User: The target is a class I SAM-dependent methyltransferase from Naasia, possibly just one domain of it. Where does this nanobody sit on it?

Target: MRSDPASVLDDIDRRWAGERLSRVVDAVVAELPAGRELRLLDCGGDLGHLLAAGRAARGSLDAVYVSASPSAIVRAMKRSGAAGLLADPAREWPVRDGAADVVLCAFAEHRPAEFHRVLTPGGVVVFVAAEADVAALDDDVYPWFEHDQTRTVPAAEGVVSVVRYRRRRRPLSW

Starting nanobody: EVQLVESGGGLVQAGGSLRLSCVASGITLSNSFMAWYRQPPGNERDWVATIQEGLTFYADSVKGRFTVSRDNAKNTLYLQMNSLEPEDTATYYCWDLQNLIWGQGTLVTVSS

Folding the sequences together gives this model.
Amino acid sequence: MRSDPASVLDDIDRRWAGERLSRVVDAVVAELPAGRELRLLDCGGDLGHLLAAGRAARGSLDAVYVSASPSAIVRAMKRSGAAGLLADPAREWPVRDGAADVVLCAFAEHRPAEFHRVLTPGGVVVFVAAEADVAALDDDVYPWFEHDQTRTVPAAEGVVSVVRYRRRRRPLSW
Amino acid sequence: EVQLVESGGGLVQAGGSLRLSCVASGITLSNSFMAWYRQPPGNERDWVATIQEGLTFYADSVKGRFTVSRDNAKNTLYLQMNSLEPEDTATYYCWDLQNLIWGQGTLVTVSS
Repeated sequence: MRSDPASVLDDIDRRWAGERLSRVVDAVVAELPAGRELRLLDCGGDLGHLLAAGRAARGSLDAVYVSASPSAIVRAMKRSGAAGLLADPAREWPVRDGAADVVLCAFAEHRPAEFHRVLTPGGVVVFVAAEADVAALDDDVYPWFEHDQTRTVPAAEGVVSVVRYRRRRRPLSW
Repeated sequence: EVQLVESGGGLVQAGGSLRLSCVASGITLSNSFMAWYRQPPGNERDWVATIQEGLTFYADSVKGRFTVSRDNAKNTLYLQMNSLEPEDTATYYCWDLQNLIWGQGTLVTVSS
């Protein structure tokens, strides 16, 4: 798998830096389940900004940053202290069924079947998406997840929603 | 059942070397994605190194001094630590990235 160009990564870091998405970061941290130990997978898109905030708020976090880009992984690991996992987007994540308590998906590819597979039965996925896209997100995840909570906040790039879903015990069938 | 047991920690003088081992049971390391972490006294666990399908990644603080490797015949992950500094003092853990399971840790103390 090939690294992203530095300019692409710099753009992502600028998006998350400072106060541009600070309310979104706070909202995501607030949506993390209560408890002393969380096993968390970040499916990319934020270069570890959310994991760094989660670790700061909780004191520790057992987290993995998942990406197809080695350079994105290095940045995320340096920022957050989380492990990196290089994953081919065309294949299943090399993660055991039911290994994680939380999946974070912030402006990244939606893989609801894969998110369902890797989460514990009581696990949650937390999405960050533009408010206008939330209805499509609900439709996309509906077979695998049940809506739990939505927080809508202003950000530099517009109105953003942080949406938490609970893992269904069994995916809905047709 | 997956179990990870670290060993090889101890007291060493600055500039010295240690090799840590992580013996796995319940998984086959040749197919595994593994990482080393360390927890300095009074601090959070920090990532040290990852080995994944022949690729290795290192934290900047250890690059060039530490080497992660594995011996598939012994189902053992290694961390070779050279040019040790007092800042390397920590409990070292191996972590199975596929099962998200930690070992119990091995203490490394680097004295000046």

Reply: It covers target strands around R39, D62, V64 and L85, a helix bearing M77 and K78, and the loop from P94 to A100. Numbering runs sequentially along each chain, with no antibody scheme. All structures and binding effects here are computed, and would need experiments to confirm them.

User: Should I expect Q52Y in the nanobody to leave binding intact, or change it?

Reply: Change it for the worse, by prediction. Q52, in CDR2, lies against target L85 and L86 and hydrogen-bonds to the L86 backbone. The tyrosine variant has no reliable placement; perhaps the ring cannot reproduce that bond.

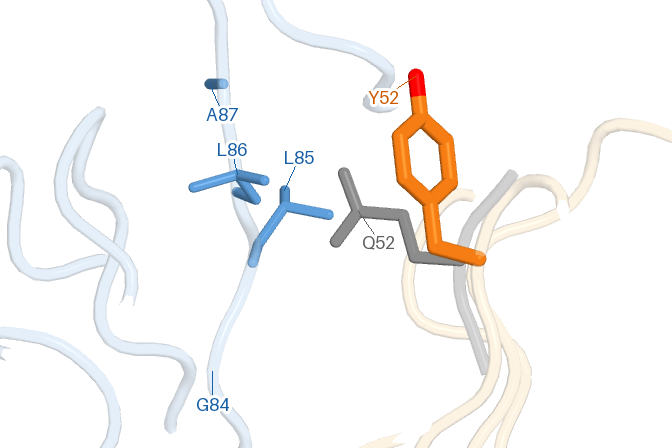
Q52Y overlaid on the earlier pose near target L85 and L86, with the old side chain gray, the new orange and target residues blue. Each close-up shows one of several predicted models, with close polar atoms joined by dashes; the text goes by what most predictions agree on, which may be fewer bonds.

User: What verdict would you give L97F+N99T, in CDR3?

Reply: Unfavourable; predicted binding goes down. L97 only grazes the target around V64 and V95, while N99 hydrogen-bonds to target R96. The variant's position is uncertain, and either mutation could be responsible.

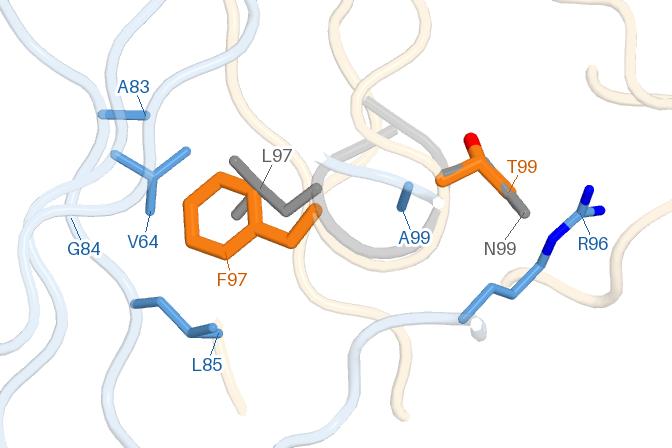
L97F+N99T near target V64, L85 and R96.

User: Does Q52L bind more tightly than the working design?

Reply: No, it is predicted to bind less tightly, with no dependable pose. Leucine is near glutamine in size, but its side chain cannot hydrogen-bond, which suggests the link to target L86 matters.

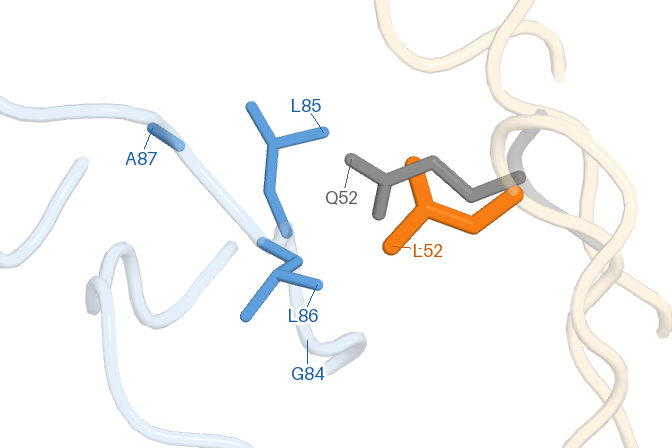
Q52L overlaid on the earlier pose near target L85 and L86.

User: Does S30E+Q98Y compromise recognition of the target?

Reply: No, predicted recognition improves, and this becomes the working design. Position 30, in CDR1, makes no lasting contact either way. In CDR3, Y98 keeps glutamine's backbone bond to target R96 and adds contact with P94, V95 and R96, though binder N99 loses some packing. The ring is the likelier contributor, but this round does not isolate it.

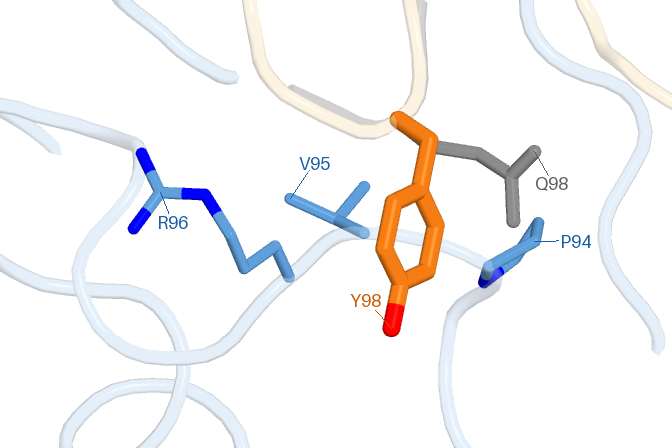
Q98Y beside target P94, V95 and R96.

User: Say what Y98L+N99Q does to the interaction.

Reply: It loosens the modelled interaction greatly, so the working design stays. Both the ring against the target's P94 loop and the asparagine bonded to R96 are replaced. With no trustworthy pose, their shares are unclear.

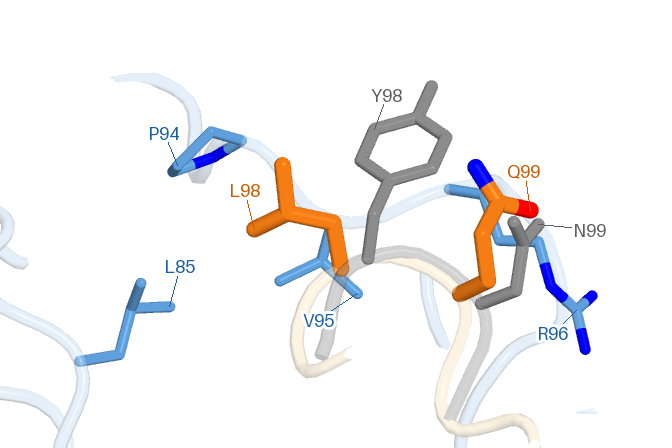
Y98L+N99Q near target P94, V95 and R96.

User: What would you expect W95I+Y98D to do to binding strength?

Reply: Probably weaken it a great deal. W95, in CDR3, covers target D62, A63, V64 and A83, and Y98 covers the P94 loop. The variant has no convincing placement, plausibly because two broad aromatic surfaces go at once.

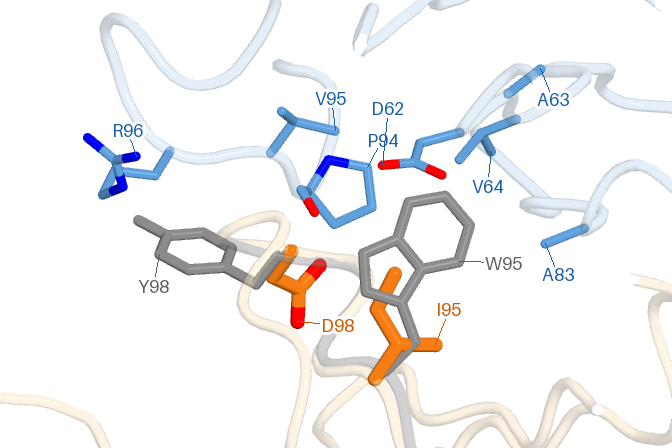
W95I+Y98D overlaid on the earlier pose near target V64, A83, P94 and R96.

User: Should Y98M leave binding intact, or change it?

Reply: The prediction is a change for the worse. Methionine keeps the backbone bond to target R96, but packs only against P94, and binder N99's regained contact with R96 does not compensate. Tyrosine's flat ring seems to cover this loop better than a flexible chain.

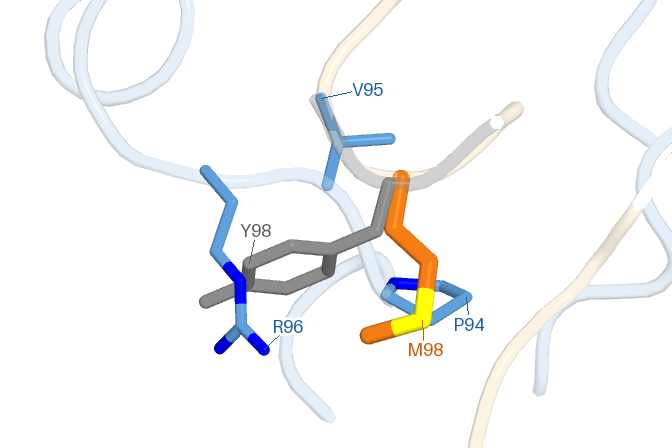
Y98M beside target P94, V95 and R96.

User: What is your verdict on Q52S+L100N?

Reply: Very unfavourable; computed binding drops sharply and the pose is unresolved. Serine may be too short to bond to target L86, while asparagine puts a polar group where CDR3's L100 meets target R39, A99 and A100. Either could hurt.

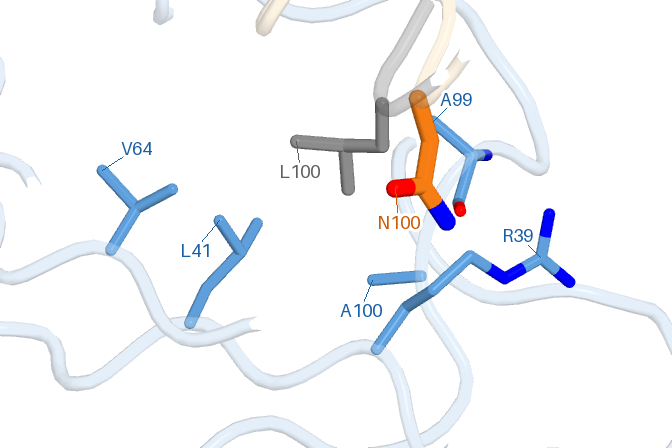
L100N overlaid on the earlier pose near target R39, A99 and A100.

User: Does L100W bind more tightly than the working design?

Reply: Yes, far more tightly in the prediction, and it is carried forward. Tryptophan keeps target R39 and A99, leaves A100, and reaches L41, D62 and V64, so its large ring apparently fills space that leucine leaves open. Binder L97 also settles against target L85 and V95, while binder W95 gives up D62 and A63.

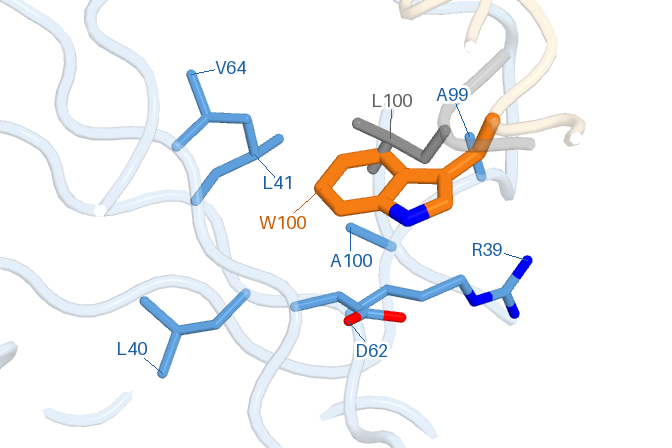
L100W among target R39, L41, D62, V64 and A99.

User: Does F33L+Y98R compromise recognition?

Reply: Yes, predicted recognition suffers. F33, in CDR1, touches target G84 and L85; leucine keeps only L85. Arginine retains the backbone bond to target R96 but loses tyrosine's packing, and brings like charges close. Both mutations shed contact, so neither takes the blame alone.

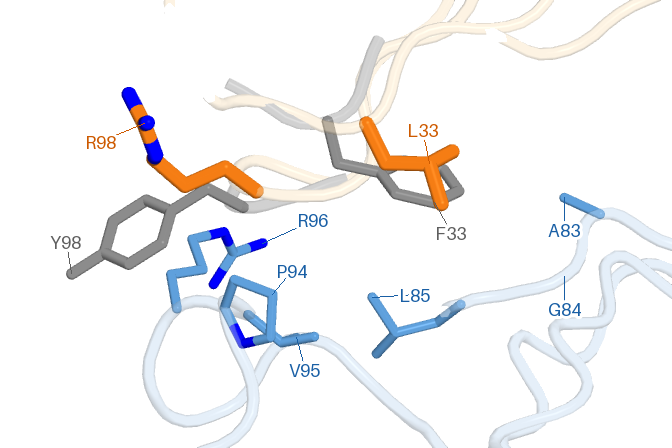
F33L+Y98R near target G84, L85, P94 and R96.

User: Say what F57N+N99E does to the interaction.

Reply: It tightens the computed interaction and becomes the working design. N99 now hardly meets target R96, whereas glutamate forms a salt bridge with it. In CDR2, N57 keeps target M77 but loses phenylalanine's contact with V74. The charge pair is a plausible cause, though the mutations are not tested apart.

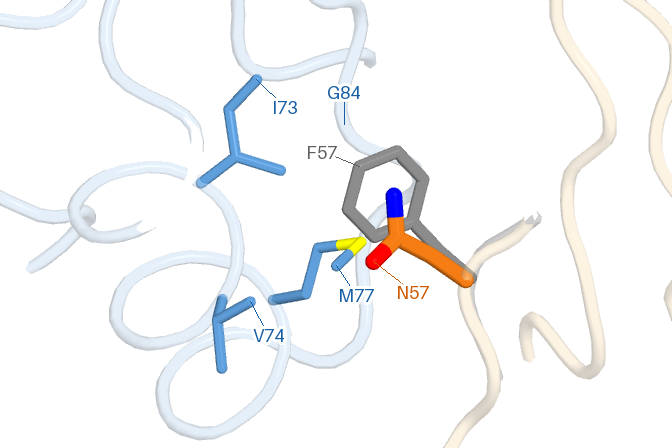
F57N near target V74 and M77.

User: What would you expect L55I to do to binding strength?

Reply: Probably nothing, so the working design keeps leucine. This CDR2 residue rests against target L86, which isoleucine only brushes, suggesting that close contact here is not essential.

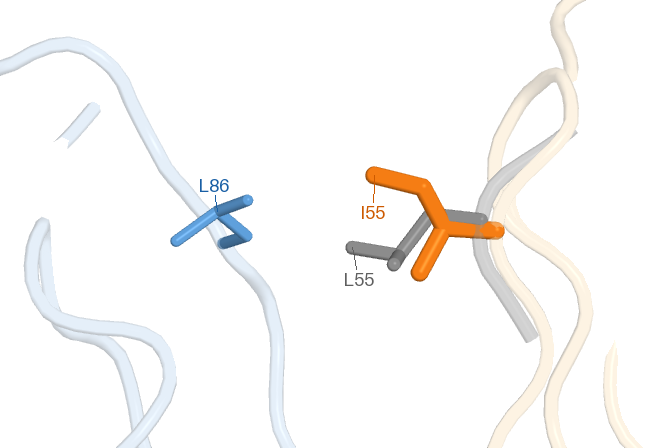
L55I beside target L86.

User: Should F33H leave binding intact, or change it?

Reply: Change it for the worse, as modelled. F33 now lies across target A83, G84 and L85. Histidine keeps L85 and hydrogen-bonds to the G84 backbone, but that new bond seems a poor trade for a broader nonpolar ring.

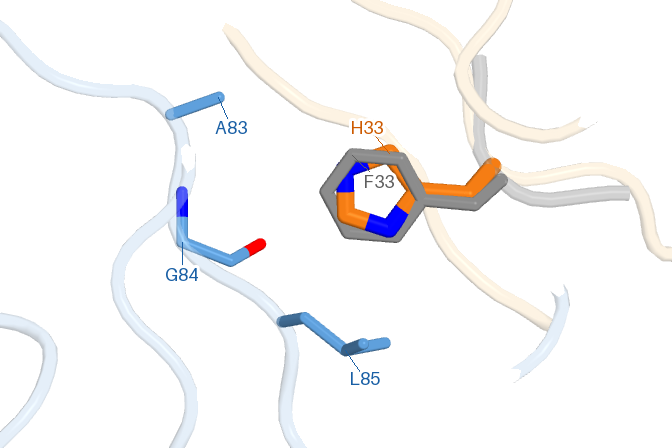
F33H beside target A83, G84 and L85.

User: What verdict would you give F33S+W95V?

Reply: Strongly unfavourable; predicted binding falls a long way. Serine scarcely reaches target L85, and valine loses tryptophan's contact with target V64. Shrinking both probably leaves these strands poorly covered.

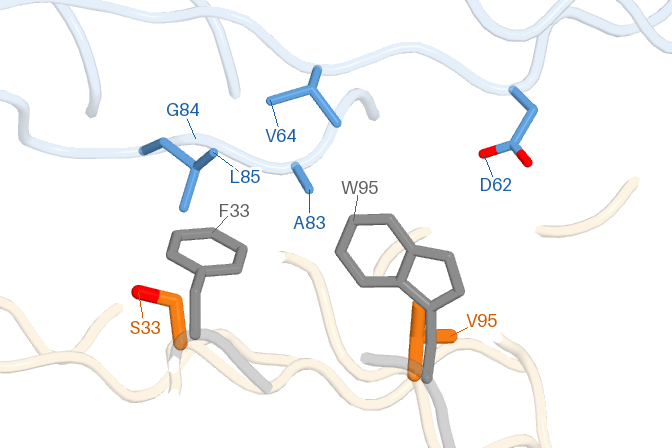
F33S+W95V near target V64, A83, G84 and L85.

User: Does F33I+Q52K bind more tightly than the working design?

Reply: No, it is expected to bind far less tightly. Isoleucine touches target P94 instead of A83 to L85, and lysine makes no stable contact, forfeiting the bond to L86. Binder L55 loses L86 too, so the pair seems to release much of that strand.

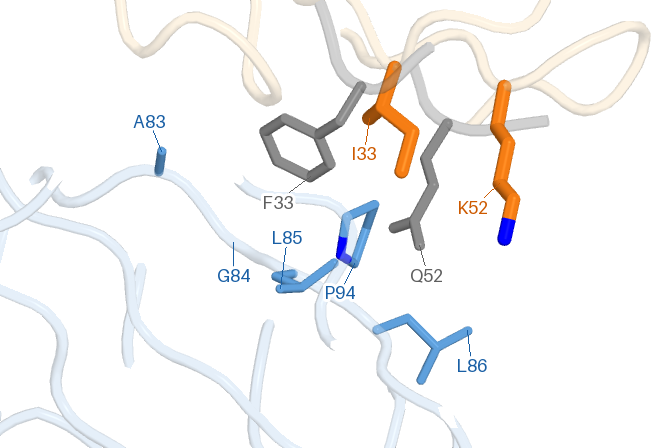
F33I+Q52K near target L85, L86 and P94.

User: Does L97N+Y98T compromise recognition?

Reply: Yes, severely, in the prediction. N97 keeps target L85 and bonds to the P94 backbone, but loses V95. T98 retains only the backbone bond to target R96. Hydrogen bonds apparently do not make up for the pair's lost packing.

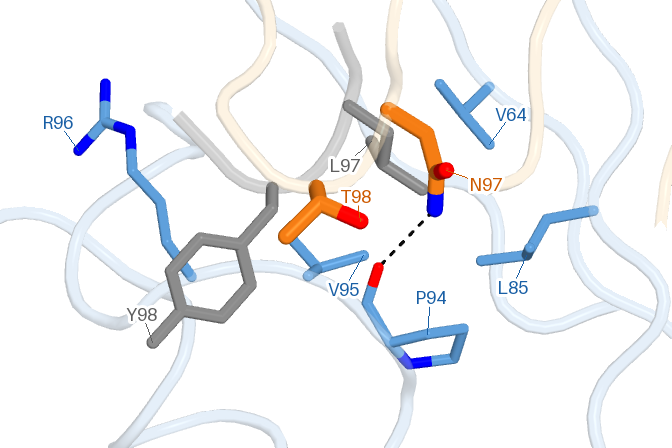
L97N+Y98T near target L85, P94, V95 and R96.

User: Which design is best overall?

Reply: The one carrying S30E+F57N+Q98Y+N99E+L100W, which has a confidently modelled interface and is predicted to bind far better than the start.

Its sequence: EVQLVESGGGLVQAGGSLRLSCVASGITLENSFMAWYRQPPGNERDWVATIQEGLTNYADSVKGRFTVSRDNAKNTLYLQMNSLEPEDTATYYCWDLYEWIWGQGTLVTVSS

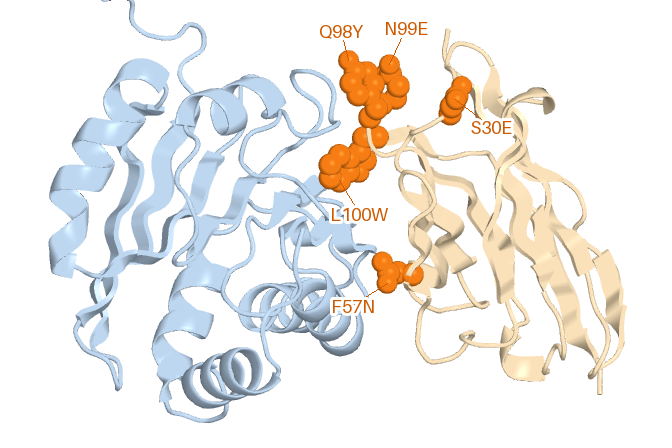
The final complex, with the target pale blue, the binder pale orange and the changed side chains as orange spheres.

User: What does this target want from a binder?

Reply: The predictions favour broad rings on its strands and loop. The clearest case is binder W100, which spans target R39, L41, V64 and A99 and finally also hydrogen-bonds to D62. Binder Y98 suits the P94 to R96 loop, and F33 suits A83 to L85. W95 and L97 look worth keeping, though they change only in pairs.

Among polar contacts, the predictions favour binder Q52 bonding to the target L86 backbone and, less certainly, E99 pairing with R96. In the framework, E44 and D60 form salt bridges with target R36 and K78, and W47 lies against M77, all untested by mutation. Binder position 55 tolerates isoleucine, and the separate value of E30 and N57 is unknown.

The predictions argue against replacing Q52, shrinking the aromatic side chains at 33, 95 and 98, or trading nonpolar coverage for an extra hydrogen bond.